Scientist: The target is a DUF985 domain-containing protein, with this sequence: MNRADVLKKEYNLEKHPEGGWFVEVYTAPFEKEGRPLAGSIYFLLDMGELSHFHQIDCDEIWYFHEGCGMKVTMLTDTGKEELLLGNNLEKGQRAMVLIPKGAIFAAENLAADGFTFVSCATTPNFTYDGFRLVEKAEIREKFPEIAGDIEYLAY

The starting design is an 80-residue minibinder: MAKTPNEMQEEIADEMLELAFKLQRLKAAGGGARRRARRAFNAQARILERLFRALNRRFPARRPTGLERHFRALVRKVLG

The two are predicted to dock like this:
């Protein structure tokens, strides 16, 4: 059993509709207006998988644990940013990246045959009310100059 | 031929993706289109109920409790 399969089994990861594998591991006991202040998951992106473009109503922080590393593509009012999550400092990778509330973002492994295992934390806690998938048509409409380069990351 | 628990979980994830799209369509719909969109969402939800029930019956140690919570949250969104 390869390492990615070991991690999926040992942490009881479940397939996520956006892509990849997850399990919820923490929900803060403290709330504001009925919403827990923070939550956290483990997340694994296996070979050939994408975390497709989506948007959430909270900040999300990704913490690298192991694997080949990820590129997070983030779209904001100022255009495209690419954040490198991993341990190779000489290649500009960082062990922690921040995705601000309202950004449209997707992720992919840095190696075609690799996996990446991370933690993700949100503040406030993630809810499906604040989650939406961003489809190719919206990418083409809102980011026409770069859509050809990035729409493969969208459903 | 019998499906593995991984294959059943993949099917559930695929159908959850479809449910999420139907919810987005329902939230955008107005007038008569809203009733049709709600029926489509409800039909998809029934597919998932059957799939969760089948997986939980056949492979209780592989129960996808996180996905089930997400599924219930989406269904509750339509009721609320």
């Amino acid at each position: 059993m390869n390492r990615a399969d070991v991690l999926k089994k040992e942490y009881n990861l479940e397939k996520h509709p956006e892509g990849g594998w997850f399990v919820e591991v923490y929900t803060a006991p403290f709330e504001k207006e009925g919403r827990p202040l923070a939550g956290s998951i483990y997340f694994l992106l296996d070979m050939g998988e994408l975390s497709h473009f989506h948007q959430i109503d909270c900040d999300e922080i990704w913490y690298f644990h192991e694997g080949c590393g990820m590129k997070v593509t983030m779209l904001t009012d100022t255009g495209k940013e690419e954040l490198l999550l991993g341990n190779n400092l000489e290649k500009g990778q960082r062990a922690m990246v921040l995705i601000p509330k309202g950004a449209i973002f997707a992720a992919e492994n840095l190696a075609a045959d690799g996996f990446t295992f991370v933690s993700c934390a949100t503040t406030p806690n993630f809810t499906y009310d604040g989650f939406r998938l961003v489809e190719k048509a919206e990418i083409r409409e809102k980011f026409p100059e770069i859509a050809g380069d990035i729409e493969y990351l969208a459903y | 031929m019998a499906k593995t628990p991984n294959e059943m979980q993949e099917e559930i994830a695929d159908e959850m993706l479809e449910l999420a799209f139907k919810l987005q369509r329902l939230k955008a719909a107005g007038g008569g289109a809203r009733r049709r969109a709600r029926r489509a969402f409800n039909a998809q939800a029934r597919i998932l109920e059957r799939l969760f029930r089948a997986l939980n019956r056949r492979f209780p140690a592989r129960r996808p409790t996180g996905l089930e919570r997400h599924f219930r949250a989406l269904v509750r969104k339509v009721l609320g």

Where does it sit?

Colleague: Its first and third helices cover target strands carrying E14 to H16, W21 to E24 and F131 to L133, plus neighbouring loops. The structures and binding outcomes are all predictions, with no experimental data behind them. Each step is compared with the reference, the best design so far.

Scientist: What happens to binding when the binder carries L67H?

Colleague: Binding probably stays level. In helix 3, histidine keeps leucine's packing against the target's E14, P17 and F22, and trades a backbone hydrogen bond to E14 for a bond to K15's backbone.

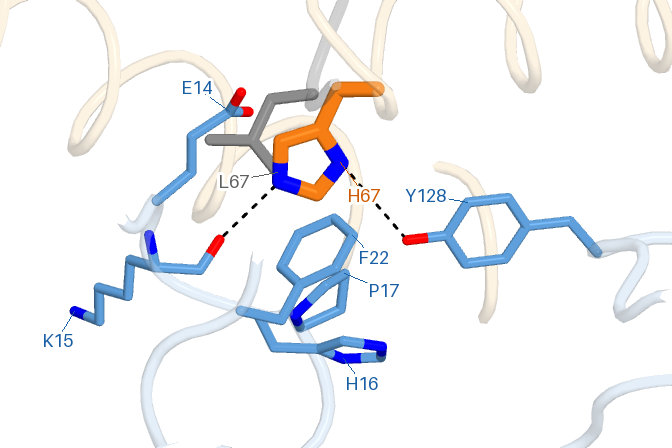
L67H, with the old side chain gray, the new one orange, and target residues including E14, K15, P17 and F22 blue. Only one of the repeated predictions is pictured each time, with dashes for its possible hydrogen bonds; some don't hold up in repeat predictions, and the text doesn't count them.

Scientist: How does predicted affinity change with E10R?

Colleague: Predicted affinity holds steady. This helix 1 glutamate only grazes the target's K15, and arginine only grazes its W21, which may be why reversing the charge matters little.

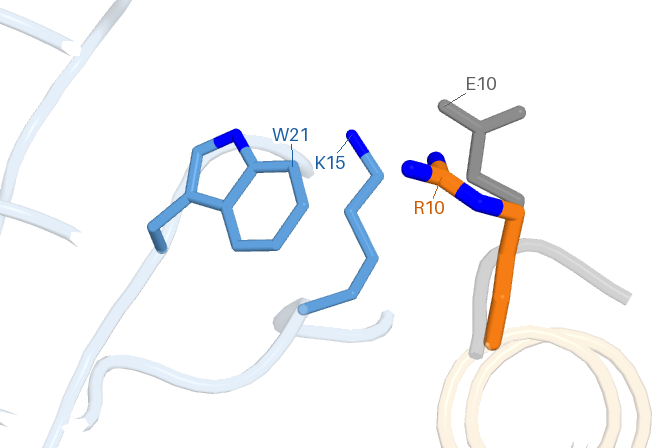
E10R beside target residues K15 and W21.

Scientist: Suppose L17M were present. Would the binder be poorer?

Colleague: No, it is predicted to be about as good. Leucine in helix 1 rests against the target's P17 and Y155, while methionine, also hydrophobic, keeps only Y155.

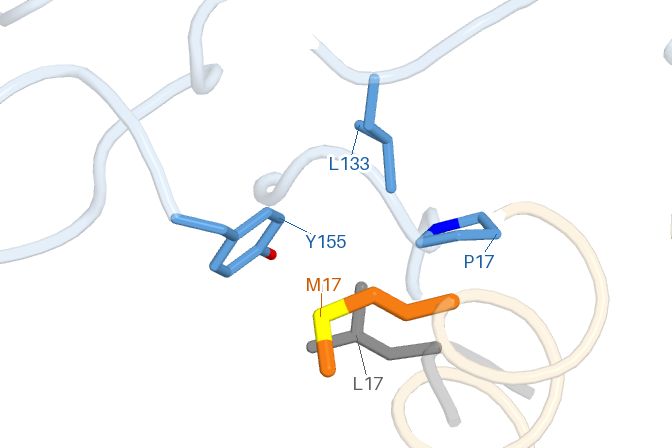
L17M with the target's P17, L133 and Y155.

Scientist: Does binding get worse or better with M16R+L67I?

Colleague: Worse, most likely. Arginine in helix 1 keeps methionine's contact with target P17 and adds hydrogen bonds to Y128 and K15's backbone. Isoleucine loses P17, and binder positions 66 and 67 both lose their backbone bonds to target E14. Its branching may fit poorly, but neither mutation is tested alone.

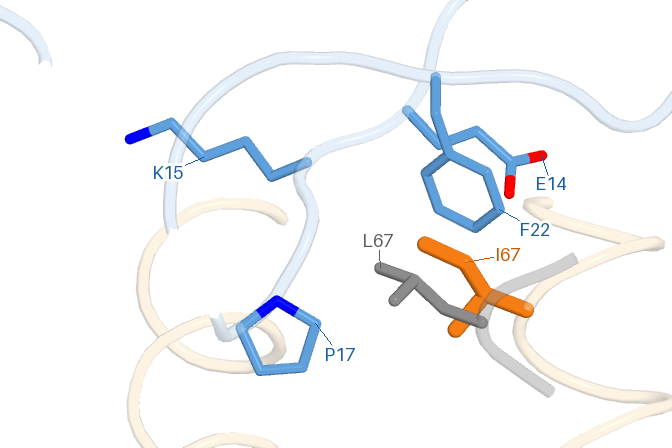
L67I among target residues E14, K15, P17 and F22.

Scientist: What does L67K do to binding?

Colleague: Binding probably stays level. Lysine forms a salt bridge with the target's E14 and a hydrogen bond to K15's backbone, but gives up leucine's P17 contact and backbone bond to E14. The gains and losses may cancel.

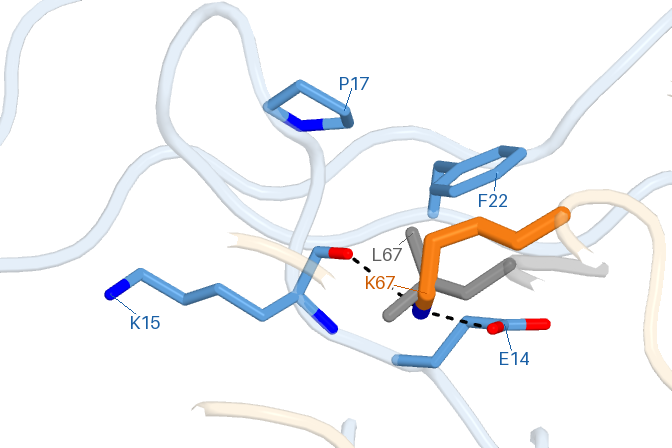
L67K with target residues E14, K15, P17 and F22.

Scientist: Describe the change in predicted affinity from A13W+L67H.

Colleague: Predicted affinity falls. Alanine in helix 1 touches the target's K15, and tryptophan reaches H16 too, but position 67 loses target P17 and F22, and binder M16 also leaves P17. Since L67H alone is neutral, the bulky tryptophan, by itself or in this pairing, is the likely cause.

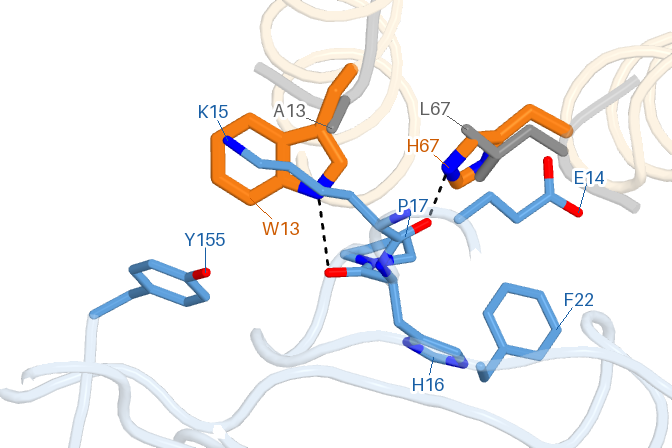
A13W+L67H near the target's E14, K15, H16, P17 and F22.

Scientist: Would L67Q make this a poorer binder?

Colleague: No, a far better one by prediction, and it becomes the reference. Glutamine keeps the backbone bond to target E14 and contact with F22, while shedding leucine's packing on E14 and P17. In helix 1, binder N6 and Q9 now meet target W21, and binder E10 forms a salt bridge with target K15. Those additions may outweigh the contacts lost elsewhere.

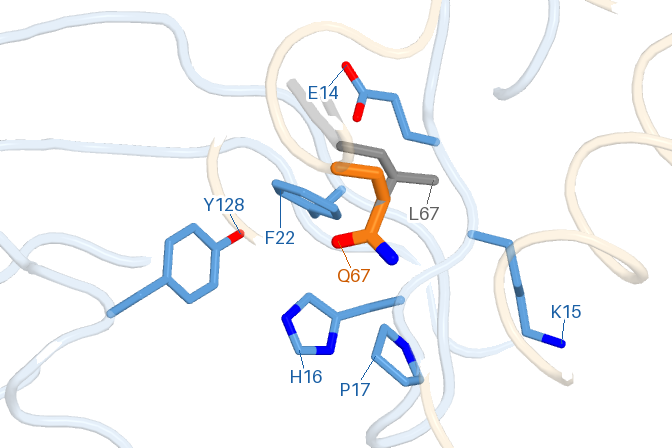
L67Q amid target residues including E14, K15, F22 and Y128.

Scientist: Can you tell me whether binding gets worse or better with G66T?

Colleague: Most likely neither, so glycine stays. Threonine in helix 3 retains the backbone bond to target E14, adds packing against F22 and E24, and bonds to E24's backbone. However, binder N6, Q9 and E10 all lose target W21, possibly offsetting that.

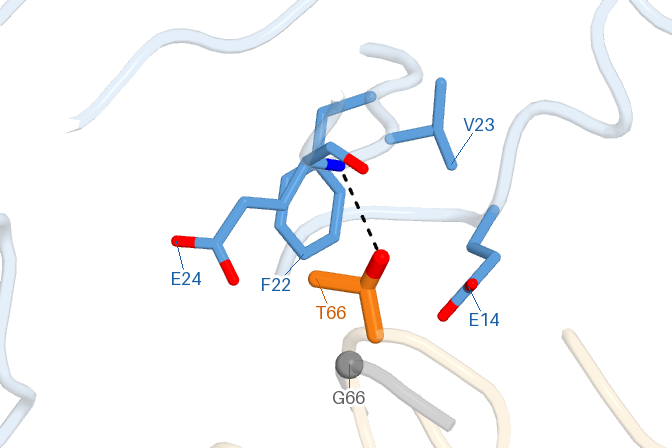
G66T beside the target's E14, F22, V23 and E24.

Scientist: What happens to binding with R62K?

Colleague: It probably deteriorates sharply. This loop arginine hydrogen-bonds to the target's N12 and L13's backbone, whereas lysine finds no lasting partner. The binder shifts, losing contacts with target W21 and the K15 salt bridge. Positive charge alone seems unable to replace arginine's longer, multi-donor side chain.

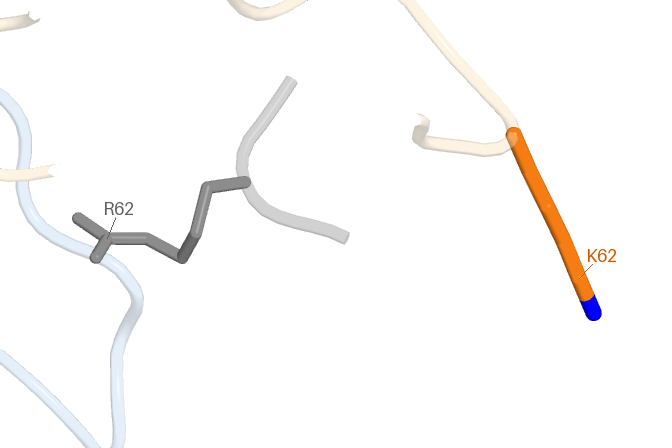
R62K, with the old binder superimposed on the new pose.

Scientist: How does predicted affinity respond to R63M?

Colleague: Predicted affinity falls steeply. This loop arginine only brushes the target's N12 and E14, and methionine has no stable contact, so direct contacts hardly explain the drop. It may be indirect: binder Q9, R25 and R62 lose interactions with target W21, E135 and N12, respectively.

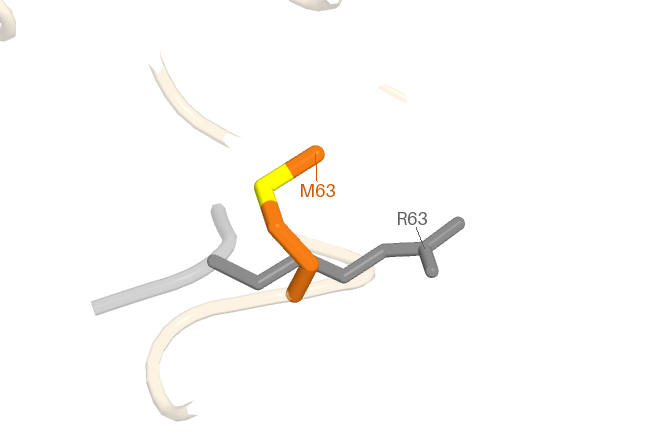
R63M, with the old binder overlaid on the new pose.

Scientist: Suppose the binder had L17A. Would it be poorer?

Colleague: No, it is predicted to be better, and L17A joins the reference. Alanine keeps target P17 and releases Y155. Binder M16 gains target Y128, and binder Q24 gains target R132 and a bond to L133's backbone. A smaller side chain may let helix 1 settle better, though these gains also appear in poorer variants.

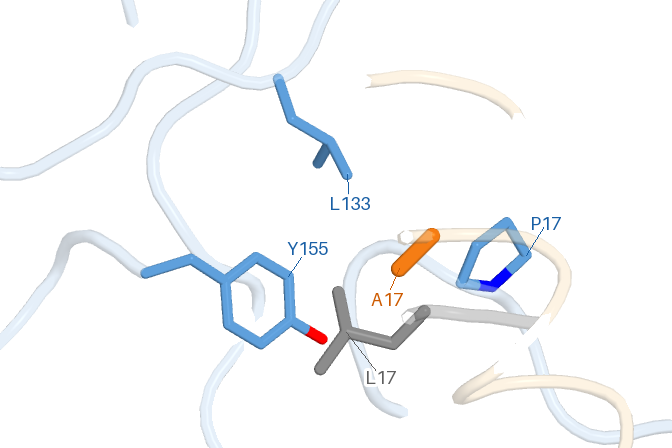
L17A with target residues P17, L133 and Y155.

Scientist: Is binding worse or better with M16R+F21W?

Colleague: Far worse, most likely. In the reference's helix 1, M16 lies against target P17 and Y128, and F21 against target L133, E135 and Y155. The variant cannot be placed reliably, so its contacts are unknown. Added charge or bulk could disrupt that packing, but their effects cannot be separated.

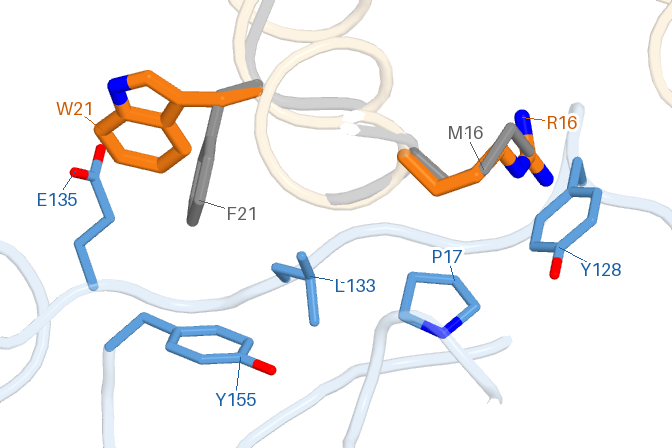
M16R+F21W laid onto the earlier design's pose, with target P17, Y128, L133, E135 and Y155.

Scientist: What happens to binding when the binder carries E10A?

Colleague: Binding probably deteriorates. In this reference, E10 packs against the target's K15 and W21 and pairs with K15's charge, while alanine scarcely reaches K15. These interactions seem worth more than relief from the like charge of target E49 nearby.

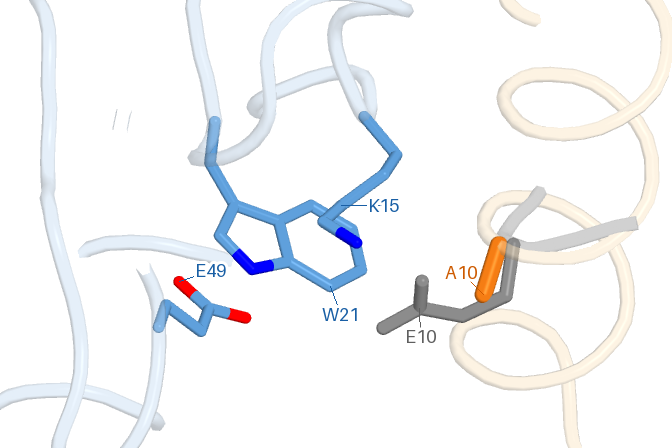
E10A near the target's K15, W21 and E49.

Scientist: Describe what L23K+Q24M does to predicted affinity.

Colleague: Predicted affinity falls a long way, and no dependable binding arrangement emerges. In the reference's helix 1, L23 hardly meets target Y128, while Q24 rests on target R132 and bonds to L133's backbone. Methionine's side chain cannot make that bond, though the lysine could also be responsible.

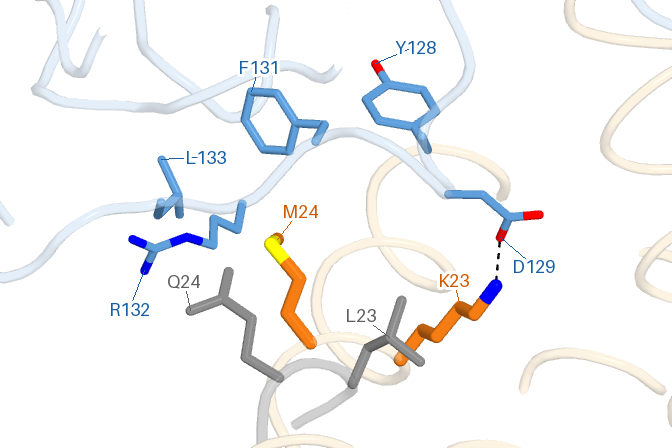
L23K+Q24M with target residues Y128, D129, F131, R132 and L133.

Scientist: Suppose G66T were added to the present reference. Would the binder be poorer?

Colleague: No, it is expected to be better, and this time G66T is kept. Threonine again adds target F22 and E24 to glycine's backbone bond with E14. Binder T65 gains target E14 and binder H70 gains target F126, although E10, R25 and R62 each lose an interaction. With L17A present, binder Q9 now holds on to target W21, which may help explain the different result.

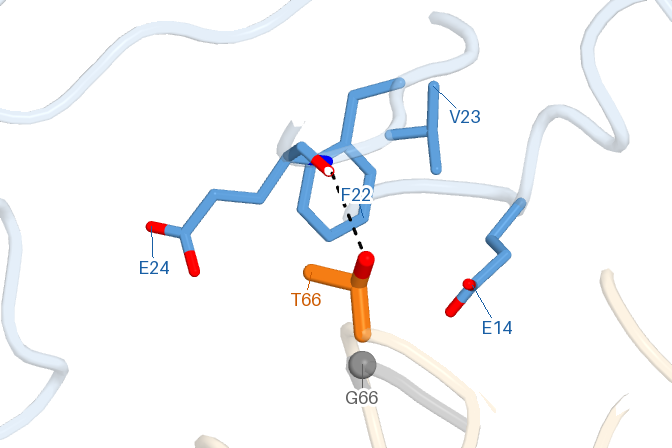
G66T with target residues E14, F22, V23 and E24.

Scientist: Does Q9M make binding worse or better?

Colleague: Most likely neither. Glutamine in helix 1 touches the target's E14 and W21 and bonds to K15's backbone. Methionine keeps only E14, but binder E10 regains target W21, perhaps compensating.

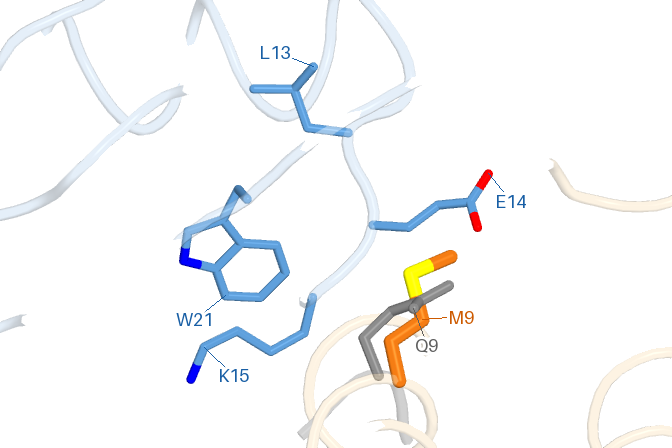
Q9M beside the target's L13, E14, K15 and W21.

Scientist: What becomes of binding with P5K+Q9Y?

Colleague: Binding probably improves, and both enter the reference. Early in helix 1, lysine hydrogen-bonds to target N12, where proline has no regular contact. Tyrosine loses glutamine's bond to target K15 but spreads its ring over L13, E14 and W21. Either mutation, or both, could supply the gain.

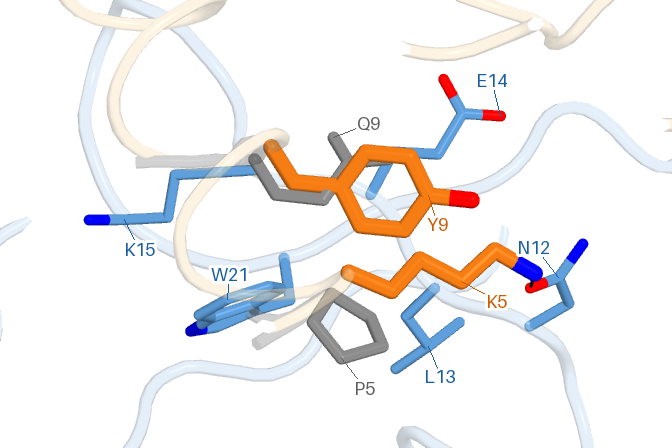
P5K+Q9Y with target residues N12, L13, E14, K15 and W21.

Scientist: How does predicted affinity change with Y9H+K27N?

Colleague: Predicted affinity holds steady, so the reference stands. Histidine keeps only target E14 of tyrosine's partners. Asparagine in helix 1 loses lysine's salt bridge and hydrogen bond with target D129. The contacts do not explain why these losses are tolerated.

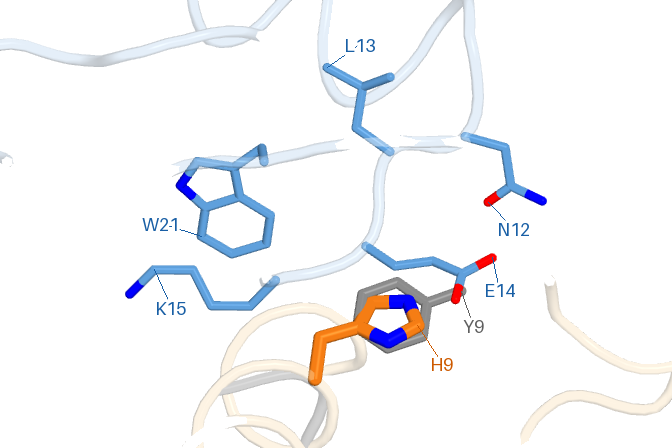
Y9H near the target's N12, L13, E14, K15 and W21.

Scientist: Which design comes out best overall?

Colleague: The one carrying P5K+Q9Y+L17A+G66T+L67Q, predicted to bind far better than the start: MAKTKNEMYEEIADEMAELAFKLQRLKAAGGGARRRARRAFNAQARILERLFRALNRRFPARRPTTQERHFRALVRKVLG

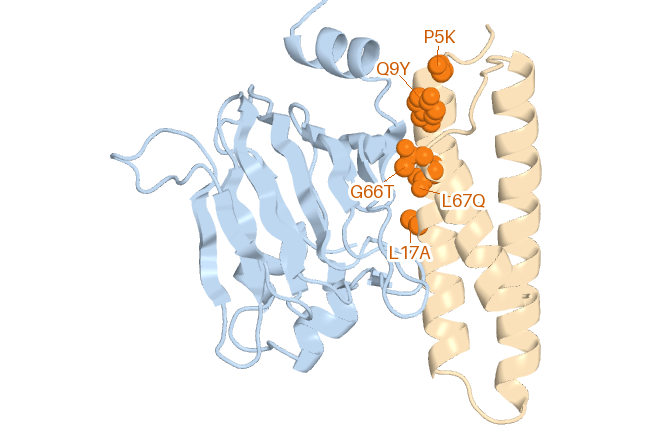
The final complex, with the target pale blue, the binder pale orange and the side chains that differ from the start as orange spheres.

Scientist: What does this target want from a binder?

Colleague: In helix 3, the predictions favor glutamine at 67 and, alongside a small alanine at 17 in helix 1, threonine at 66. These polar side chains combine packing on target F22 with hydrogen bonds around E14, K15, E24 and Y128. In helix 1 they also favor glutamate at 10 opposite target K15, and lysine at 5 paired with tyrosine at 9, though the tyrosine seems replaceable.

They favor keeping the binder's hydrophobic M16 and F21, its hydrogen-bonding Q24, and both loop arginines, R62 and R63. What they disfavor is R62K, R63M, E10A, and the pairs M16R+L67I, A13W+L67H, M16R+F21W and L23K+Q24M, where blame for a single mutation remains uncertain.